# Mutating a minibinder against HypA

The target is the hydrogenase maturation factor HypA from Ferrimonas.

Target sequence: MHEMSLAEGIMQIVETQSKGHGNKVTKVILSLGELAGVEKEALEFGFEVVSNGTIAHGAILEYHPVSGSAFCFNCCAQVPLSKQGNPCPRCDGYQLTVIDGTQMQVKSMELE

Starting binder: EKIEAEFEIEVEYDGETYTVEVRVEKDDDTVRISFEFDADFEDMQAMSDEVAERVYEKIREFFEEED

Predicted structure:
């Protein structure tokens, strides 16, 4: 569901940035947060759909992971968090606020 | 033949100025374009047309000989 919107956004960015640089986009490199809630298979399916008939059809999505982190109010410290819903790895509490790892960005693309 | 260009562009969006670092690498058959962007995905989408225009302008300046 939201992966389709992400796929559309990726295609828009790729299409606008690739103009004048080549004839075919072969790879799109994404930074993808561990806490972004993005299912890669769904995103890849959505991108196949939205890229059909474009210079990016068939492009490979490559992912650079971004570590998740949260602030734990019990520990008064930033802690790593690899999955939303997991407890603090230090105290097993749930008094957490996510700091980082929820975003996705288009970092680069390759053309031929 | 291998060509590398690295530059910064400034993009004004919604009253704020963003700095985008761009790297363009061209090899015989392949072009790679990379962005360093302190903006979320939604803002990247919103600025994409302006970013593309400024990148194009910088590439022209970088590869054109003057005089």
């Amino acid at each position: 569901m939201h992966e389709m919107s992400l796929a559309e956004g990726i295609m828009q960015i790729v299409e606008t940035q690739s103009k004048g640089h080549g004839n075919k986009v072969t790879k799109v490199i994404l930074s993808l947060g561990e806490l972004a809630g993005v299912e890669k298979e769904a995103l890849e399916f959505g991108f196949e759909v939205v890229s059909n008939g474009t210079i990016a059809h068939g492009a490979i999505l490559e992912y650079h992971p971004v570590s998740g982190s949260a602030f734990c109010f019990n520990c008064c410290a930033q802690v790593p968090l690899s999955k939303q819903g997991n407890p603090c790895p230090r105290c097993d509490g749930y008094q957490l606020t996510v700091i980082d790892g929820t975003q996705m960005q288009v970092k680069s693309m390759e053309l031929e | 033949e291998k060509i590398e260009a690295e530059f910064e562009i400034e993009v004004e969006y919604d009253g704020e100025t963003y700095t985008v670092e761009v790297r363009v690498e061209k090899d015989d058959d392949t072009v790679r374009i990379s962005f360093e962007f302190d903006a979320d995905f939604e803002d990247m989408q919103a600025m994409s047309d302006e970013v593309a225009e400024r990148v194009y302008e910088k590439i022209r300046e970088f590869f054109e000989e003057e005089d």

All structures and binding effects described here, however plausible, are computed predictions rather than measurements.

## Step 1: F37E/F41L/A52T

F37E/F41L/A52T is predicted to bind much worse than the starting design, which remains the baseline. The binder's helix residue F41 normally nestles among the target's L6, G9, I10, I13 and M104, and leucine may underfill this hydrophobic patch. F37E also puts a charge on the binder's third strand, and A52T adds bulk against the target's T16 and Q17. The variant has no reliable pose, and any of these mutations could be responsible.

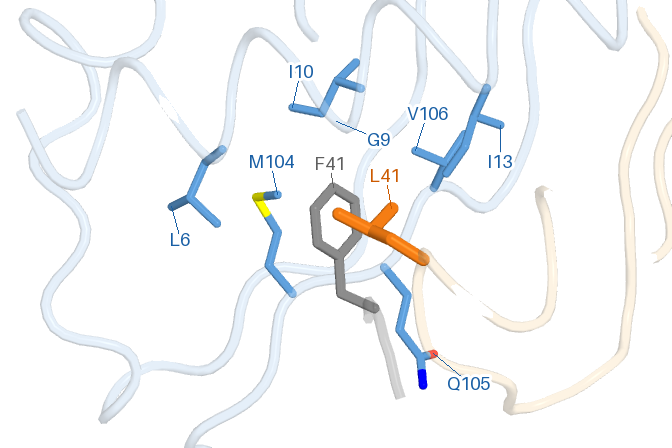
F41L beside the target's L6, I10, I13 and M104, with the old side chain gray, the new one orange and target residues blue. The close-ups each come from a single predicted structure, whose polar contacts are dashed; some don't hold up in repeat predictions, and the text doesn't count them.

## Step 2: M44H

M44H ranks better and becomes the baseline. Methionine at this helix position touches the target's I13, Q105 and V106, while histidine keeps only I13. Elsewhere, the binder's I33 and V55 come to rest against the target's Q17, and S48 loses its hydrogen bond to that residue. The ring may seat the helix more favorably, though the contacts give no clear reason.

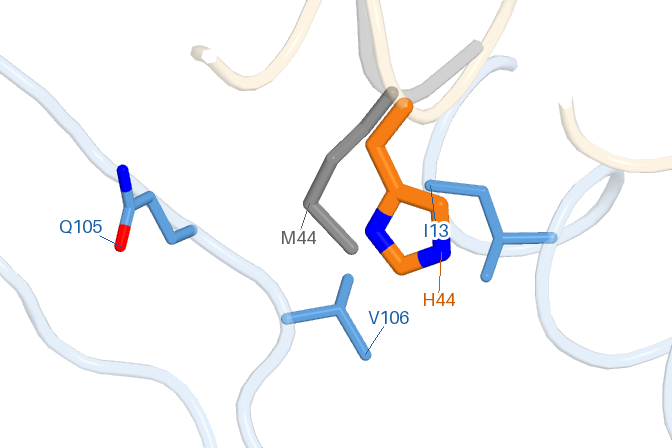
M44H with the target's I13, Q105 and V106.

## Step 3: V31L/R32Q/F35M

V31L/R32Q/F35M is a far poorer predicted binder, with no dependable placement on the target. All three positions lie on the binder's third strand, where V31 and F35 form backbone hydrogen bonds with the target's L111 and K107. Glutamine cannot keep R32's salt bridge to the target's E110, and the other mutations reshape the strand's hydrophobic side. Either effect could loosen the pairing.

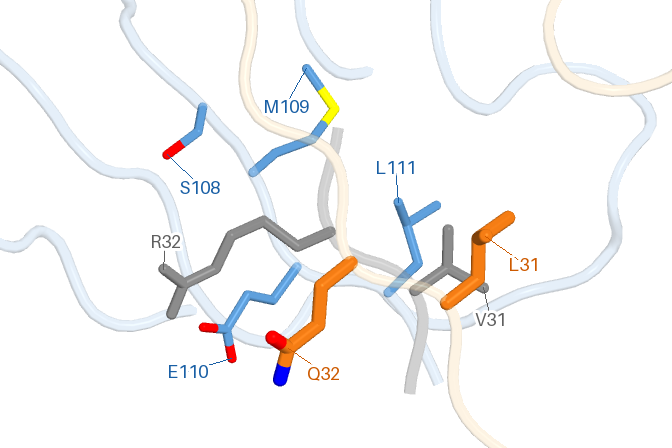
V31L and R32Q near the target's M109, E110 and L111.

## Step 4: F41E

F41E ranks far worse, and this time a single mutation accounts for it. The phenyl ring covers the target's L6, G9, I10, I13, M104 and V106. Burying a carboxylate among these nonpolar residues would be costly, which probably explains why no convincing complex emerges.

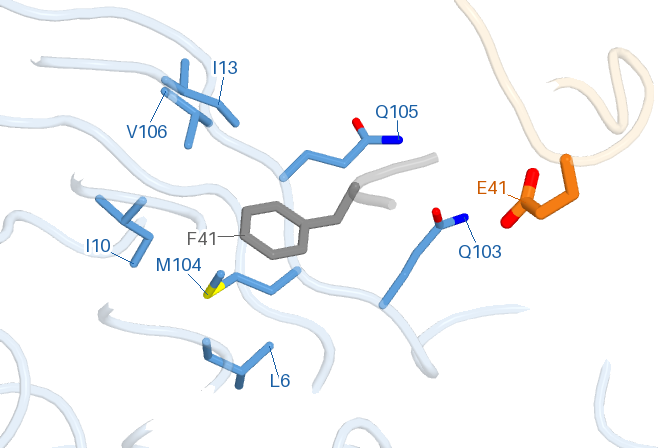
F41E among the target's L6, I10, I13, M104 and V106.

## Step 5: D67Q

D67Q is predicted to bind about as well as the baseline and is not kept. Neither side chain at the binder's C-terminus makes lasting contact with the target. A hydrogen bond appears between the binder's S48 and the target's T16, without evident benefit.

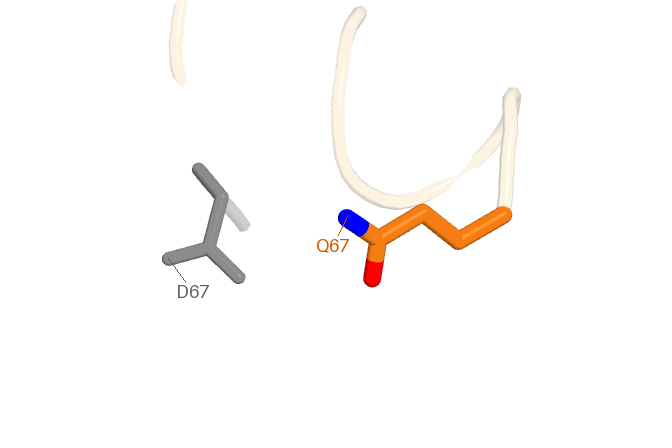
D67Q, with no target residue near enough to draw.

## Step 6: S34K/H44Y/V55T

S34K/H44Y/V55T is predicted to bind much worse. On the binder's strand, S34 only grazes the target's K107 and S108, so lysine would bring like charges together. On its helix, tyrosine is larger than the histidine lying against the target's I13, and threonine makes the contact with Q17 more polar. With no trustworthy pose, these possible costs cannot be separated.

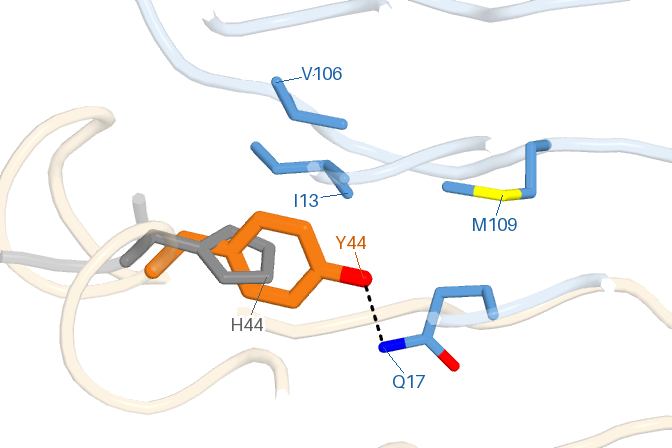
H44Y beside the target's I13, Q17, V106 and M109.

## Step 7: I33A/F35T/Y56Q

I33A/F35T/Y56Q ranks far below the baseline and finds no settled binding mode. The binder's I33 and F35 together cover the target's Q17, M109 and L111. Shrinking both probably removes nonpolar surface that supports the strand pairing. The helix also loses the ring of Y56, which brushes the target's H21.

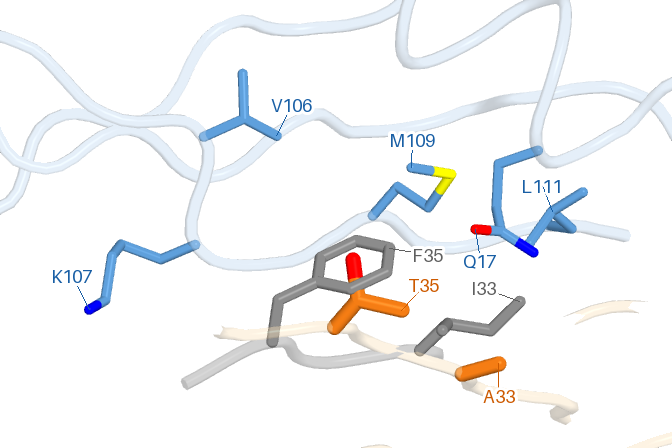
I33A and F35T facing the target's Q17, M109 and L111.

## Step 8: S34R/A39K/F41L

S34R/A39K/F41L is a much poorer predicted binder, and its pose is uncertain. Positive charges arrive at the binder's strand position 34, near the target's K107, and loop position 39, which hydrogen-bonds to Q105 through the backbone. F41L again takes the ring off the hydrophobic patch. Its recurrence from step 1 makes it a suspect, although it is not tested alone.

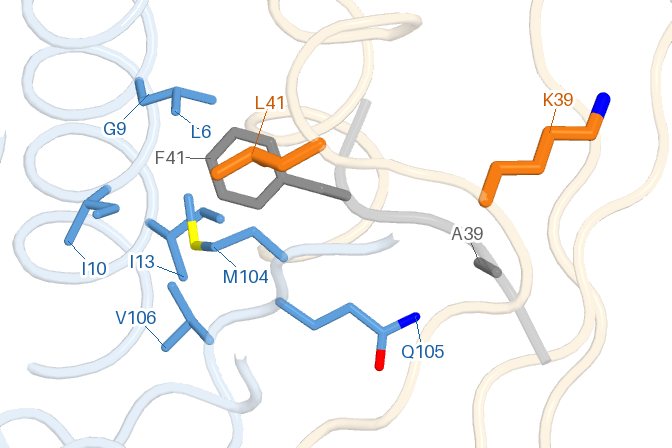
F41L and A39K near the target's I10, I13, M104 and Q105.

## Step 9: Y56F

Y56F ranks far worse. The mutation removes just a hydroxyl from a binder helix residue that hardly reaches the target's H21, yet the complex can no longer be modelled with confidence. The contacts do not explain so large an effect.

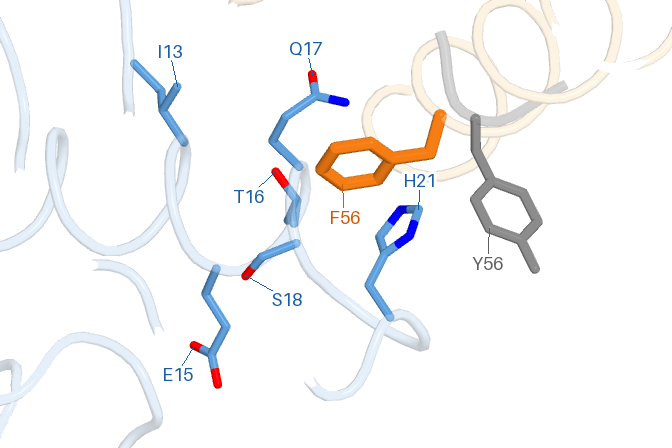
Y56F near the target's T16, Q17 and H21.

## Step 10: T30D/A39M/A52G

T30D/A39M/A52G is predicted to bind far worse, leaving no credible pose. Aspartate at the binder's strand position 30 could repel the target's nearby E112. Glycine removes A52's methyl group from the target's T16 and Q17 and may weaken the helix. A39M enlarges the loop residue beside Q105, with an effect that cannot be isolated.

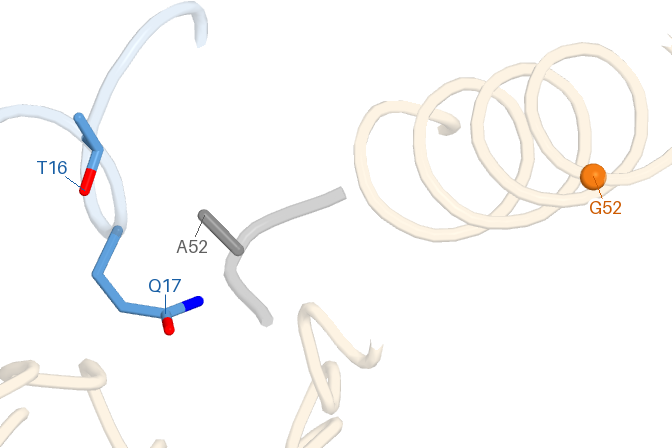
A52G opposite the target's T16 and Q17.

## Step 11: A39L/V51F/Y56M

A39L/V51F/Y56M ranks much worse and lacks a reliable pose. The binder's A39 meets the target's Q105 through a backbone hydrogen bond, while V51 and Y56 only skim Q17 and H21. Extra bulk at 39 or 51, or the missing ring at 56, could upset the fit, but these light contacts single out no cause.

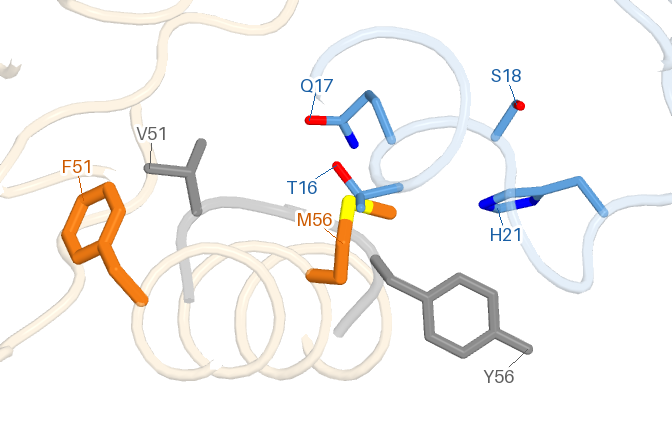
Y56M and V51F near the target's T16, Q17 and H21.

## Step 12: S48I

S48I is a far poorer predicted binder. This serine on the binder's helix hydrogen-bonds to the target's Q12 and lies against I13. Isoleucine has no hydroxyl and needs more room, so it plausibly disturbs a close, polar contact between the helices. No well-defined pose remains.

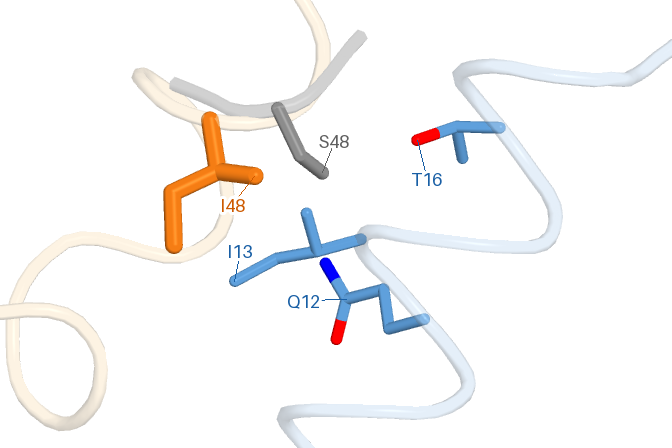
S48I beside the target's Q12, I13 and T16.

## Step 13: F35I/A39M/D67Q

F35I/A39M/D67Q is predicted to bind better, and all three mutations join M44H in the baseline. I35 touches the target's Q17 and M109 as phenylalanine did, but its backbone now pairs with M109 instead of K107. The binder's strand has slid by two residues: I33 takes over the pairing with L111 from V31, R32 switches its salt bridge from E110 to E112, and E36 meets S108.

Isoleucine suits β-strands and may favor this new register. However, M39 also changes, keeping only light contact with the target's Q105, so the credit is uncertain. Q67 still lies away from the target and made no difference alone.

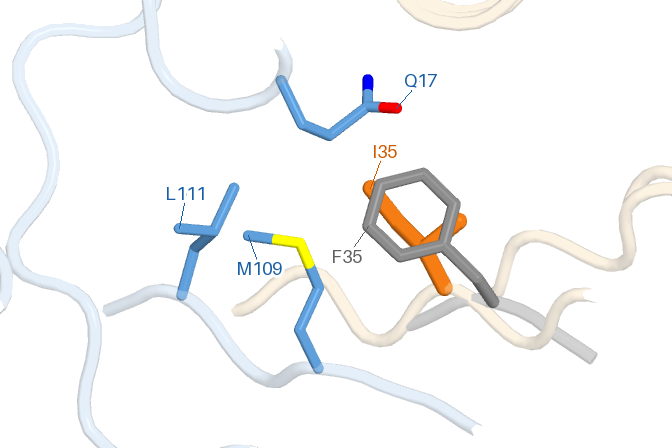
F35I with the target's Q17, M109 and L111.

## Step 14: R32W/M39T/F41N

R32W/M39T/F41N ranks far worse, without a dependable pose. Tryptophan forfeits the binder's salt bridge to the target's E112, and asparagine puts a small polar group on the hydrophobic patch that F41 covers. Both are likelier causes than M39T, at a loop position only marginally in contact with the target's Q105.

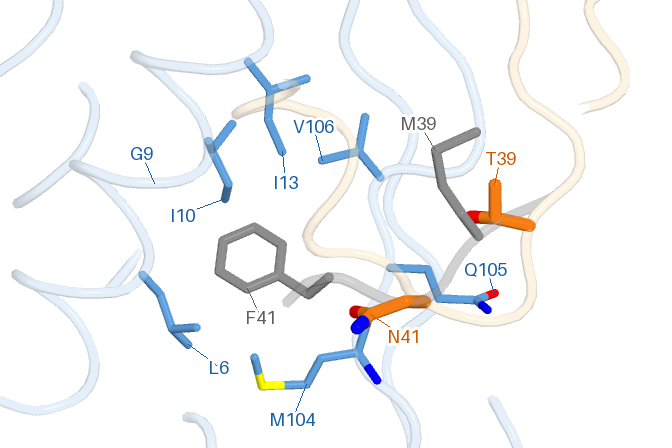
F41N and M39T near the target's I10, I13, M104 and Q105.

## Step 15: S34R/D40S/R60H

S34R/D40S/R60H is a better predicted binder and becomes the baseline. Where serine only brushed the target's M109 and E110, R34 lies along E110 and forms a salt bridge. The binder's T30 also gains contact with the target's E112, while S48 loses I13. Loop position 40 still just grazes Q105, and helix position 60 stays clear of the target.

The salt bridge is the likeliest source of the gain, though it is not isolated. S34R also appeared in step 8, but with other partners and on a baseline that placed it near the target's K107. The same side chain can face opposite charges in different registers.

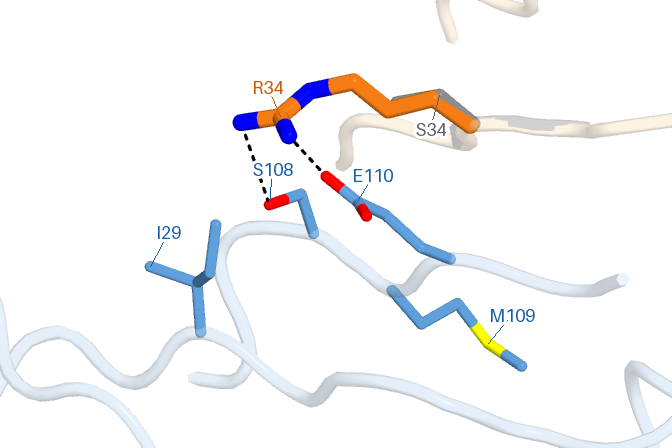
S34R with the target's S108, M109 and E110.

## Step 16: I33M/F37E/Q45E

I33M/F37E/Q45E is predicted to bind much worse and has no convincing pose. In the shifted strand, the binder's F37 pairs with the target's K107 and contacts Q17, V106, S108 and M109, a largely buried setting that probably disfavors glutamate. I33M also alters the fit against the target's H21 and L111, and Q45E adds charge beside Q12 and I13.

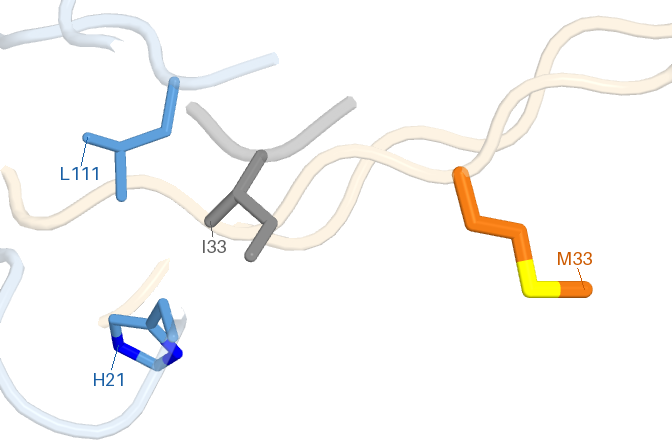
I33M against the target's H21 and L111.

## Step 17: S48I/Y56F/F63V

S48I/Y56F/F63V ranks worse, although a bound pose survives. I48 touches the target's Q12, I13 and T16 but gives up serine's hydrogen bond to Q12, and the binder's Q45 loses its hold on Q12 and I13. F56 rests on the target's G20 and H21 as tyrosine did, and position 63 remains outside the interface. The lost polar contacts may outweigh the added packing, consistent with step 12.

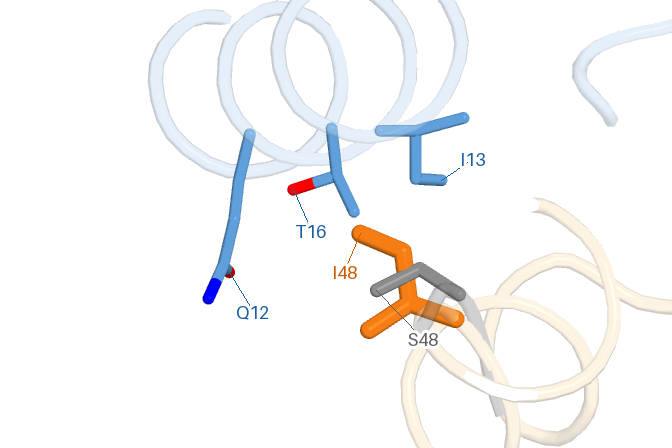
S48I with the target's Q12, I13 and T16.

## Step 18: T30E/R34K/F41H

T30E/R34K/F41H is a far poorer predicted binder, with no reliable placement. Glutamate at the binder's position 30 would face the target's acidic E112, while lysine at 34 keeps the charge but has less reach toward E110. Histidine preserves a ring at 41, but a smaller, more polar one that probably suits the hydrophobic patch less well.

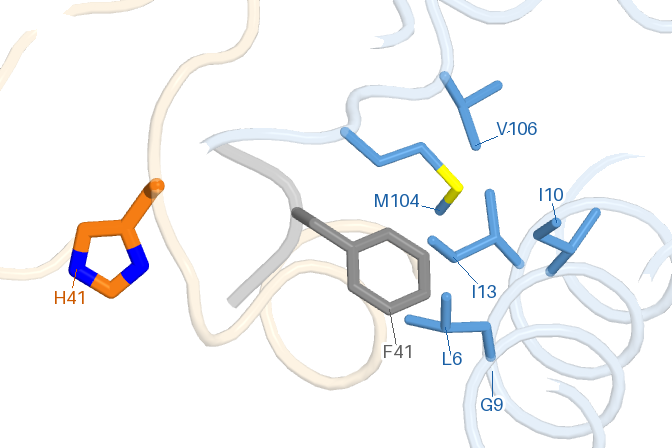
F41H among the target's L6, I10, I13, M104 and V106.

## Step 19: I35Q/Q45R/V55I

I35Q/Q45R/V55I ranks far worse, despite forming new hydrogen bonds. The binder's Q35 keeps its pairing with the target's M109 and bonds to H21 and the Q17 backbone, but loses isoleucine's packing on Q17 and M109. R45 adds a hydrogen bond to the target's Q12, while I55 barely reaches Q17. Polar groups shed water to enter an interface, and the new bonds may not repay that cost or replace the lost packing.

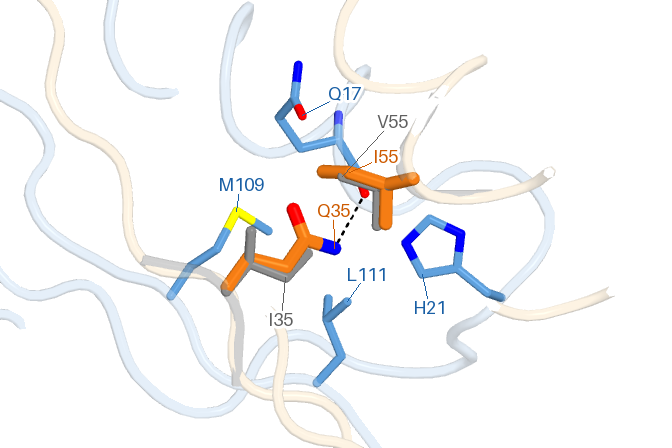
I35Q and V55I near the target's Q17, H21, M109 and L111.

## The final design

The best design overall comes from step 15. It carries S34R/F35I/A39M/D40S/M44H/R60H/D67Q, has a confidently modelled interface, and is predicted to bind far better than the start.

Final binder: EKIEAEFEIEVEYDGETYTVEVRVEKDDDTVRIRIEFDMSFEDHQAMSDEVAERVYEKIHEFFEEEQ

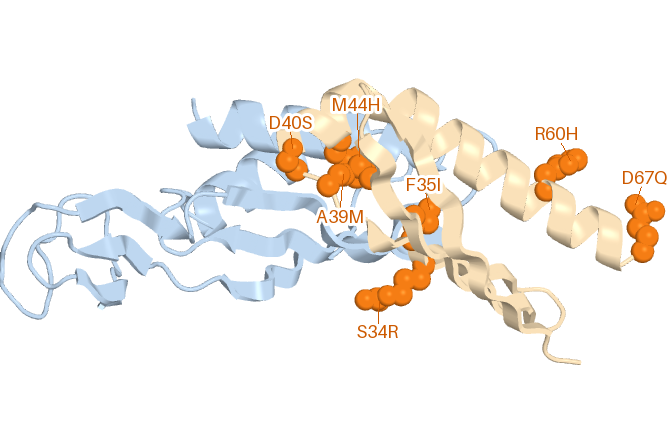
The whole final complex, with the target pale blue, the binder pale orange and side chains that differ from the start as orange spheres.

## What HypA wants from a binder

The predictions favor a binder that pairs a strand with the target's K107, M109 and L111 and lays a helix alongside the target's own. The strand does best with hydrophobic side chains on one face, as in I33, I35 and F37. On the other, arginines at 32 and 34 complement the target's E112 and E110. These matches depend on the strand's register.

On the binder's helix, phenylalanine at 41 covers the hydrophobic patch around the target's L6, I10, I13 and M104, and every variant replacing it ranks far worse. Histidine is preferred to methionine at 44, and serine to isoleucine at 48, where it hydrogen-bonds to the target's Q12. Q45, A52, V55 and Y56 continue the contact along the target's helix to G20 and H21, though only Y56 is tested alone. Binder positions 60 and 67 make no steady contact.

The predictions argue most directly against a charge at 41, isoleucine at 48 and, in the original register, removing Y56's hydroxyl. Combined mutations also suggest avoiding polar residues at 35 and 37, acidic residues at 30, and the loss of R32's positive charge.